The target is the transcription antitermination protein NusB from Gammaproteobacteria.

Target sequence: MPTEQKSNAKDQGPKPGAGVSTRHRARRAAIQALYQWQATLQEPAEIARQFDEDAPRMDKTLFKELLFGTLAELEAIDAALTPHLDRDITKVDPVERAVLRLAAFELTRRLEVPLGVVLNEAVELAKTFGAESGHRYVNGVLDKLATDVRPEAGAVRTKRKSR

Starting minibinder sequence: MTIKEIFEAAENGASPSEIERMLIELMRERNLTVKDAEDLVEEYGKEGDAESRWILKFLLMKIRQQ

The predicted pose of the binder on its target:
């Protein structure tokens, strides 16, 4: 058992949620931080500080990369998403919007993350934070974006019908 | 329903949807505004698990926008 945890908090093993990876926790925090940014437009560094203070189970490096990277690339990310949306990105549900933006950042800028991981994480985040069927919309949009930006996505898919 | 019960549920892995319903129930039962609930989360968040504090704050922000 880790001996560096505060002894007066609990004298026991890992806290509940042991099945959730530090990287998934970082993505959960990034979604919440992006949602906060969309709602408040606070400085990203100020938002990040609120999440960084007491985050012993989160990959803090990944969290910061996701939050700051997404916002730094936001125009390009929104442009990459736009052809696959049914409305302006600012009219997309704010939770779905945050999930789409985060996933698009990973699809386009973090090529070392396998496509299936990005898509699975995005659907799970949409289920976790969003309305009941929002994850279907997220999956559909990201599936199309992945075809644009990840060559392996097209290799296993049925050819699109001609329009 | 108490704010401590909601934090405990979050720490034990309750889904955000369940926590949201608990927050709405707390607010309805005690005639609290979203601001009142935010103040409770801030007060208890100083002592609680960080991830639970974040999810409760997120859900209240979401409720405010509805």
């Amino acid at each position: 058992m880790p001996t560096e945890q505060k002894s007066n908090a609990k004298d026991q093993g890992p806290k509940p949620g042991a099945g959730v990876s530090t990287r998934h926790r970082a993505r959960r925090a990034a979604i919440q931080a992006l949602y906060q940014w969309q709602a408040t437009l606070q400085e990203p560094a100020e938002i990040a500080r609120q999440f960084d203070e007491d985050a012993p189970r989160m990959d803090k490096t990944l969290f910061k990369e996701l939050l700051f990277g997404t916002l730094a690339e936001l125009e390009a990310i929104d442009a990459a998403l736009t052809p696959h949306l049914d409305r302006d990105i600012t009219k997309v549900d704010p939770v779905e919007r945050a999930v789409l933006r985060l996933a698009a950042f990973e699809l386009t800028r973090r090529l070392e993350v396998p496509l299936g991981v990005v898509l699975n994480e995005a659907v799970e985040l949409a289920k976790t934070f969003g309305a009941e069927s929002g994850h279907r919309y997220v999956n559909g949009v990201l599936d199309k974006l992945a075809t644009d930006v990840r060559p392996e996505a097209g290799a296993v898919r049925t050819k699109r019908k001609s329009r | 329903m108490t704010i401590k019960e909601i934090f405990e549920a979050a720490e034990n892995g309750a889904s955000p949807s369940e926590i949201e319903r608990m927050l709405i129930e707390l607010m309805r039962e005690r005639n609290l505004t979203v601001k009142d609930a935010e103040d409770l989360v801030e007060e208890y968040g100083k002592e609680g698990d960080a991830e639970s504090r974040w999810i409760l704050k997120f859900l209240l922000m979401k409720i405010r926008q509805q």

Every structure and binding outcome here is a prediction, with no laboratory measurement behind it.

The first design makes the substitution K57R in the binder's fourth helix, where Lys57 has no steady contact with the target. Predicted binding is stronger. Arg57 just reaches the target's Gln50 and Glu53, and its broad, positively charged tip may suit this polar, acidic edge. This design becomes the template for further substitutions.

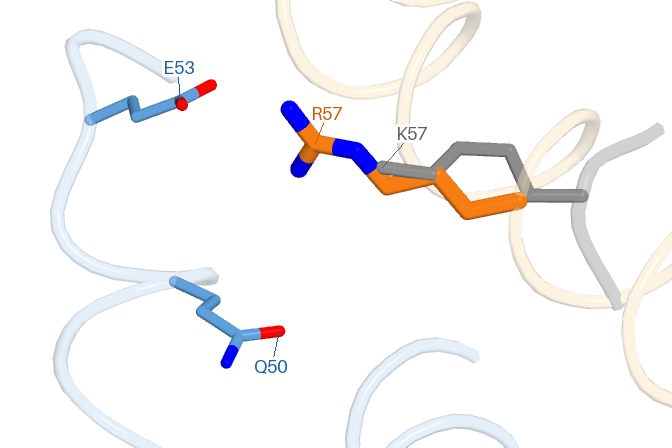
K57R beside target Gln50 and Glu53, with the old side chain in gray, the new one in orange and target residues in blue. Dashes in these pictures mark polar contacts in a single prediction; only those that persist from model to model count as bonds in the text.

Next comes W54P. The binder's Trp54 rests against target Ala29, Phe51, Ala55 and Met58 and hydrogen-bonds to the backbone of Gln50. The substitution is predicted to be severely deleterious, and no reliable binding pose emerges. Proline gives up the large ring and lacks the backbone NH needed within a helix, so it probably distorts the fourth helix.

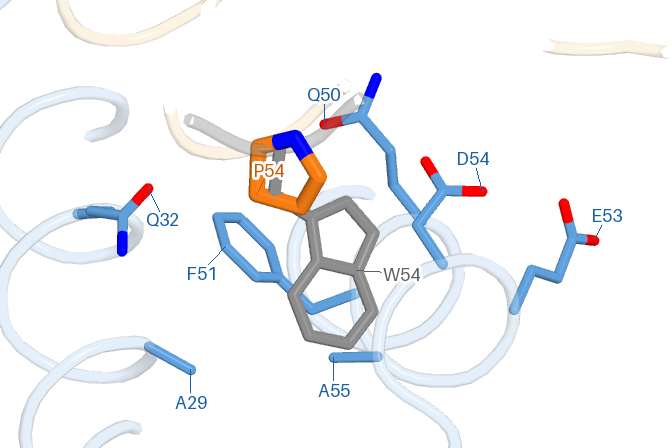
W54P with target Ala29, Gln50, Phe51 and Ala55.

F58D, M61F and K62S are tried together. Binder Phe58 sits against target Gln32, Tyr35, Val95 and Phe129, and Met61 against Tyr35, Gln36 and Ala39. Lys62 lies along Tyr35 and Val95 and hydrogen-bonds to the Phe129 backbone. The design ranks far worse and cannot be placed with confidence. Burying aspartate among aromatic rings is a plausible cause, though any of the three could contribute.

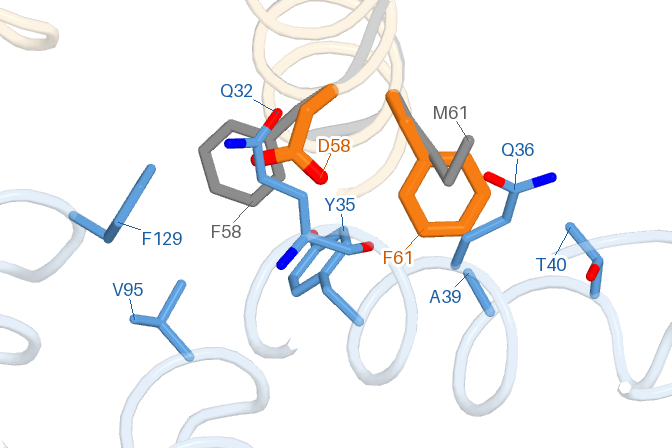
F58D and M61F, overlaid on the template's pose, near target Gln32, Tyr35, Ala39 and Phe129.

Another design combines P16E, F58K and K62E. Pro16, in the binder's second helix, touches target Thr128, while Phe58 and Lys62 share the patch around target Tyr35 and Phe129. By the model, it is much less likely to bind, and its pose is uncertain. All three positions receive a new charge, which may be costly where nonpolar surfaces meet.

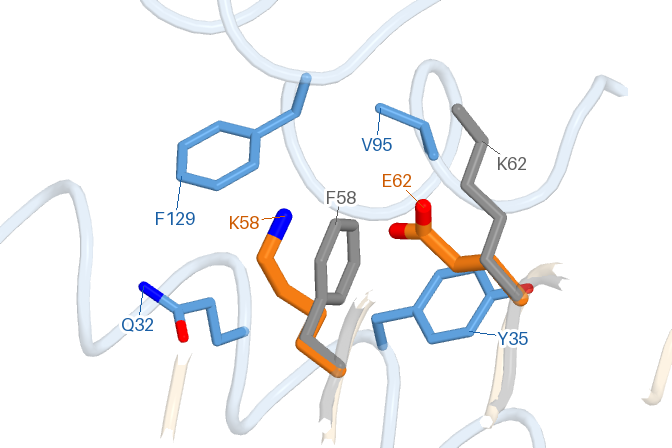
F58K and K62E, superposed on the template's pose, with target Gln32, Tyr35, Val95 and Phe129.

A50I and W54N replace the binder's small Ala50, which lies against target Glu53, and the tryptophan beside target Phe51. The pair underperforms badly in silico. Ile50 presses on target Glu53 and Asp54, Asn54 retains only the Phe51 contact, and binder Asp49 gains a salt bridge to target Arg57. Either crowding at position 50 or lost contact at 54 might explain the drop.

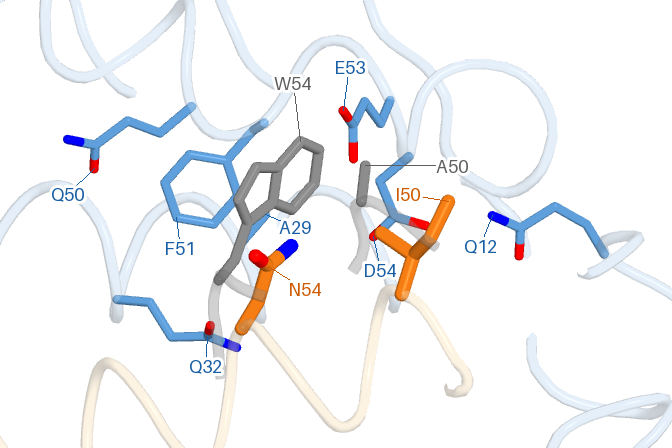
A50I and W54N among target Gln50, Phe51, Glu53 and Asp54.

E11R, E51P and F58I follow. On the binder, Glu11 has no lasting target contact, Glu51 forms a salt bridge with target Arg25, and Phe58 occupies the aromatic patch. Predicted binding is far weaker, with no dependable pose. The design removes a charge pair, puts proline in a helix and swaps a flat ring for a branched chain, and these effects cannot be separated.

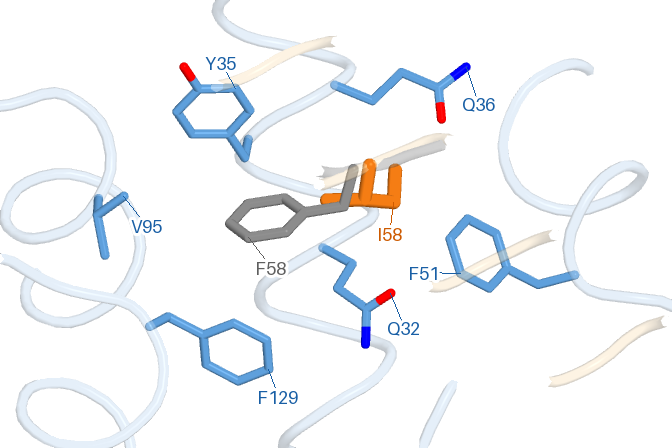
F58I, laid onto the template's pose, near target Gln32, Tyr35, Val95 and Phe129.

A50I is then made alone, replacing the alanine against target Glu53. It ranks much worse. The binder shifts, and Ile50 meets target Asp54 instead. This substitution is therefore enough to do harm, probably because a bulky, branched side chain does not fit where the helix runs so close to the target.

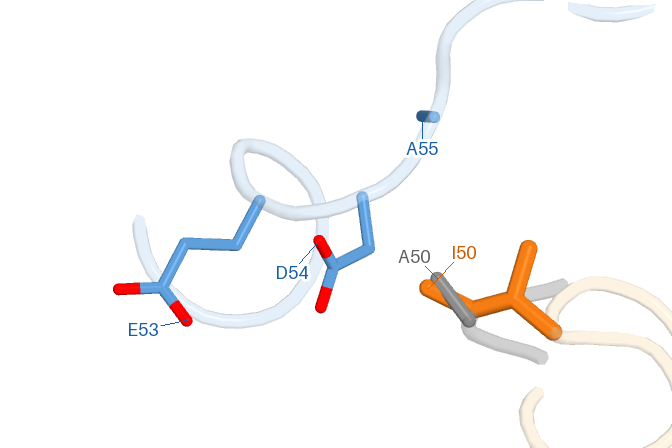
A50I beside target Glu53, Asp54 and Ala55.

W54N is now paired with M61L. Binder Trp54 covers target Ala29, Phe51, Ala55 and Met58, and Met61 touches Tyr35, Gln36 and Ala39. This design outperforms the template in silico. Asn54 keeps the Phe51 contact and the hydrogen bond to the Gln50 backbone, and adds one to target Asp54. Leu61 keeps methionine's partners and also reaches Thr40. Polar bonding and a snugger nonpolar fit may both help, and the large ring at 54 appears dispensable. Both substitutions enter the template.

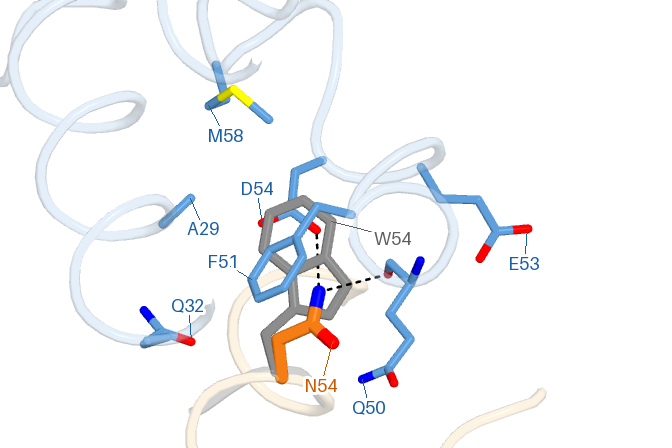
W54N with target Gln50, Phe51 and Asp54.

The next design carries N12R, R57L and F58Y. Binder Asn12 grazes target Pro16, binder Arg57 grazes Gln50, and Phe58 nestles against Gln32, Tyr35 and Phe129. The combination is predicted to be strongly deleterious. The binder adopts a different pose, in which none of the new residues holds a steady contact. Phe58 had the most contact to lose, but this design cannot single it out.

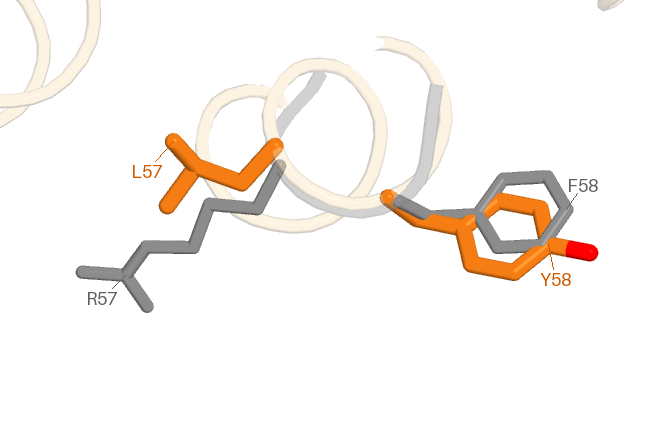
R57L and F58Y, with the template laid onto the new pose and no target residue near enough to draw.

P16S and F58Q change two binder residues that meet target Phe129: Pro16, which also touches Thr128, and Phe58, which also touches Gln32 and Tyr35. Predicted binding is much weaker. The pose again changes, leaving Ser16 and Gln58 without stable partners. Polar side chains probably cannot replace the nonpolar surfaces that these residues offer Phe129.

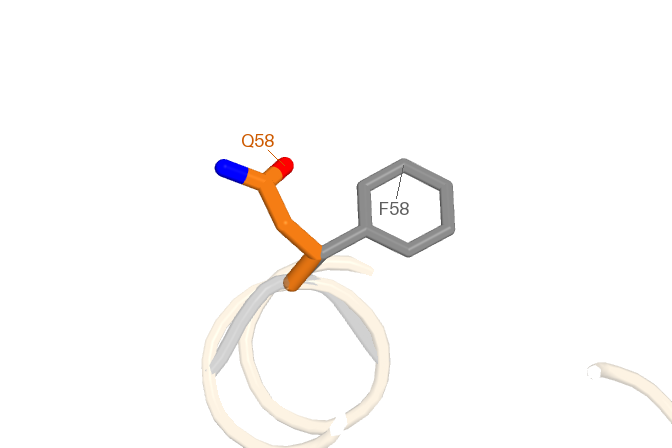
F58Q, with the template superposed on the new pose and no target residue within drawing range.

A50I returns on the template containing Asn54 and Leu61, where binder Ala50 still touches target Glu53. The design ranks far worse. Ile50 keeps that contact, but binder Asn54 loses its hydrogen bond to target Asp54. The extra bulk may hold the helix slightly away, consistent with isoleucine faring poorly in both backgrounds.

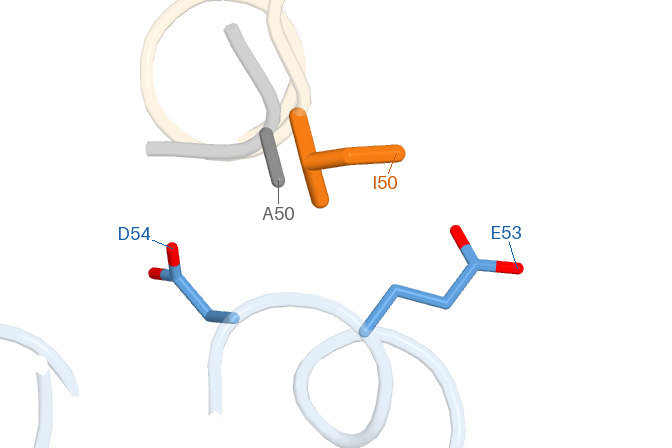
A50I next to target Glu53 and Asp54.

S17K, N31G and Q65N come next. Binder Ser17, in the second helix, and Asn31, in a loop, make no steady target contact, while Gln65 rests on target Ala39. The model finds this design more likely to bind. Lys17 hydrogen-bonds to the backbone of target Lys127 and Gly130, Gly31 stays out of the interface, and Asn65 brushes Tyr35 and Ala39. Lysine's amine suits the carbonyls exposed at the end of a helix, making it the likeliest contributor, although it is not tested alone. All three are carried forward.

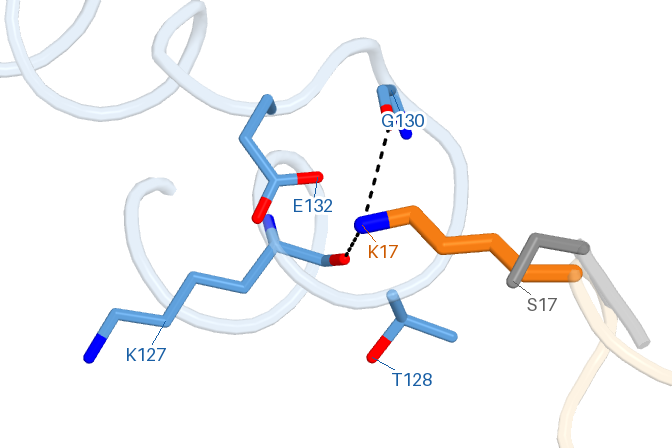
S17K near target Lys127, Thr128, Gly130 and Glu132.

K17E reverses the charge of the binder lysine that bonds to the backbone of target Lys127 and Gly130. The design underperforms by a wide margin in silico. Glu17 finds no steady partner, and new hydrogen bonds from binder Arg53 and Lys62 to the target backbone at Gln50 and Phe129 do not compensate. Glutamate cannot donate hydrogen bonds to carbonyls, and nearby target Glu132 may repel it.

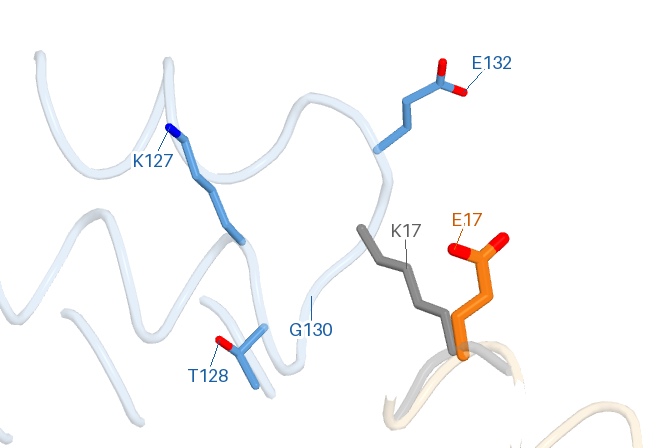
K17E with target Lys127, Gly130 and Glu132.

E11Q, N12H and N65Y alter binder residues with only glancing contacts, the first two with target Pro16 and the third with Tyr35 and Ala39. The set is predicted to be about neutral. Gln11 and His12 have no persistent contact, while Tyr65 settles against Ala39. These positions at the rim seem tolerant, and the template stays as it is.

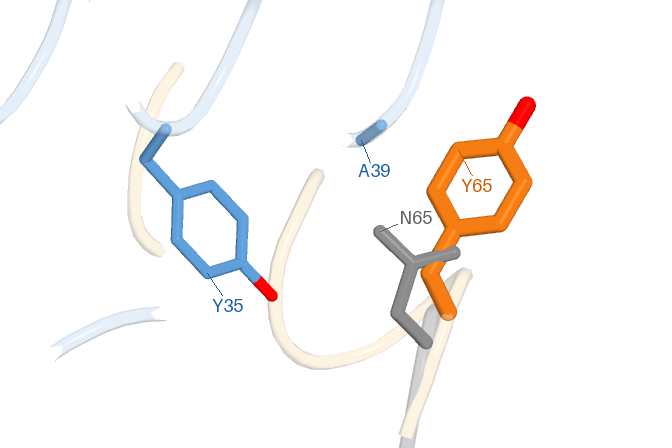
N65Y beside target Tyr35 and Ala39.

F58Y alone adds a hydroxyl to the binder ring lying against target Gln32, Tyr35 and Phe129. Predicted binding is far weaker. Tyr58 keeps the same partners, binder Ala50 gains contact with target Asp54, and binder Glu51 gains a salt bridge to Arg28. However, Lys17 loses its hydrogen bond to the target's Lys127 backbone. The contacts do not fully explain so large a drop, but the hydroxyl may be hard to bury and may nudge the binder out of position.

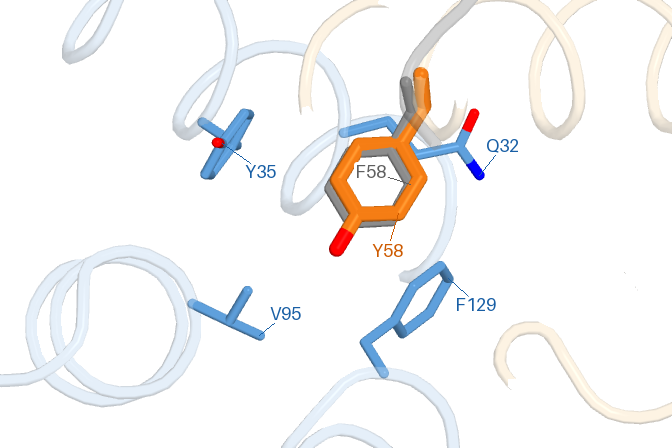
F58Y among target Gln32, Tyr35, Val95 and Phe129.

E51M, N54Q and F58H are combined. Binder Glu51 forms salt bridges with target Arg25 and Arg57, Asn54 touches Phe51 and bonds to Gln50 and Asp54, and Phe58 fills the aromatic patch. The design is much less likely to bind, by the model, and yields no trustworthy pose. Losing a charge, lengthening a well-placed amide and making the ring more polar could each be responsible.

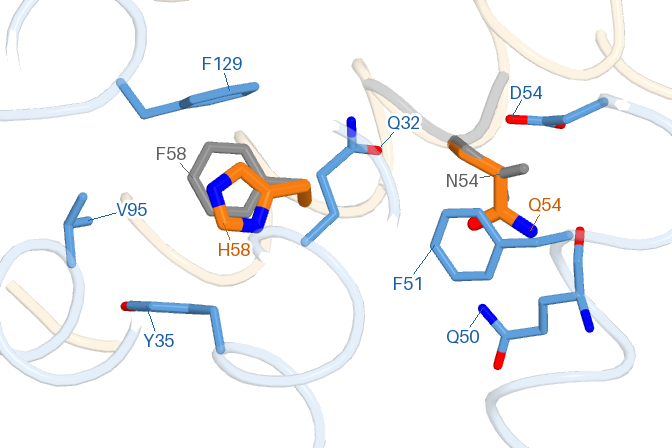
N54Q and F58H, overlaid on the template's pose, with target Tyr35, Gln50, Phe51, Asp54 and Phe129.

E51R, I55N and L61W replace the binder's arginine-paired Glu51, its Ile55 against target Gln32 and Phe129, and its Leu61 against Tyr35, Gln36, Ala39 and Thr40. The result ranks far worse, with no convincing pose. Arg51 would face like charges, Asn55 would supply less nonpolar surface, and Trp61 may be too large, though their individual shares are unknown.

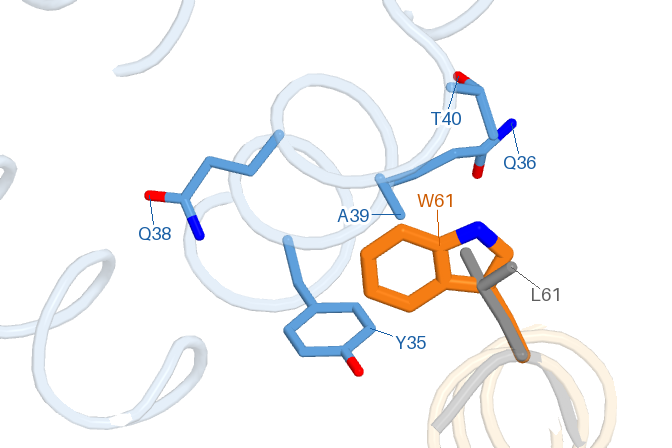
L61W, laid onto the template's pose, near target Tyr35, Gln36, Ala39 and Thr40.

The best design overall carries S17K, N31G, W54N, K57R, M61L and Q65N. It ranks far better than the starting minibinder, and its interface is modelled with confidence.

Final sequence: MTIKEIFEAAENGASPKEIERMLIELMRERGLTVKDAEDLVEEYGKEGDAESRNILRFLLLKIRNQ

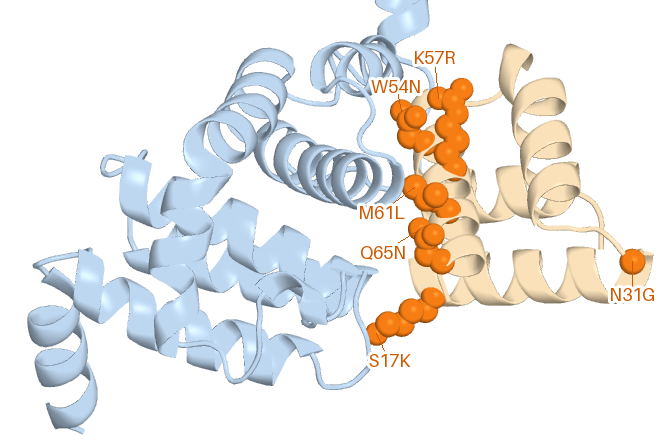
The final complex, with the target in pale blue, the binder in pale orange and side chains that differ from the start as orange spheres.

Against NusB, the predictions favor a binder whose fourth helix presents a closely fitted nonpolar face. Phe58 and Ile55 meet target Gln32 and Phe129, with Phe58 also against Tyr35. Leu61 covers target Tyr35, Gln36, Ala39 and Thr40, and Lys62 lies along Tyr35 and Val95. From the second helix, Pro16 rests on target Thr128 and Phe129, while position 17 favors a long, positive hydrogen-bond donor for the backbone of Lys127 and Gly130.

Toward the start of the fourth helix, the predictions favor small size and matched polarity. Binder Ala50 fits against target Glu53, and Asn54 can bond to target Gln50 and Asp54 while touching Phe51. Binder Glu51 pairs with target Arg25 and Arg57, and Asp49 also pairs with that Arg57. The binder's Arg53 pairs with target Glu53, and arginine is preferred to lysine at binder position 57.

The clearest things to avoid, each predicted to be very harmful alone, are isoleucine at 50, proline at 54, glutamate at 17 and even the modest change to tyrosine at 58. Every design that replaces Phe58 or Glu51 ranks far worse, although Glu51 is only changed alongside other residues. Binder positions 11, 12 and 65 appear to leave more room for variation.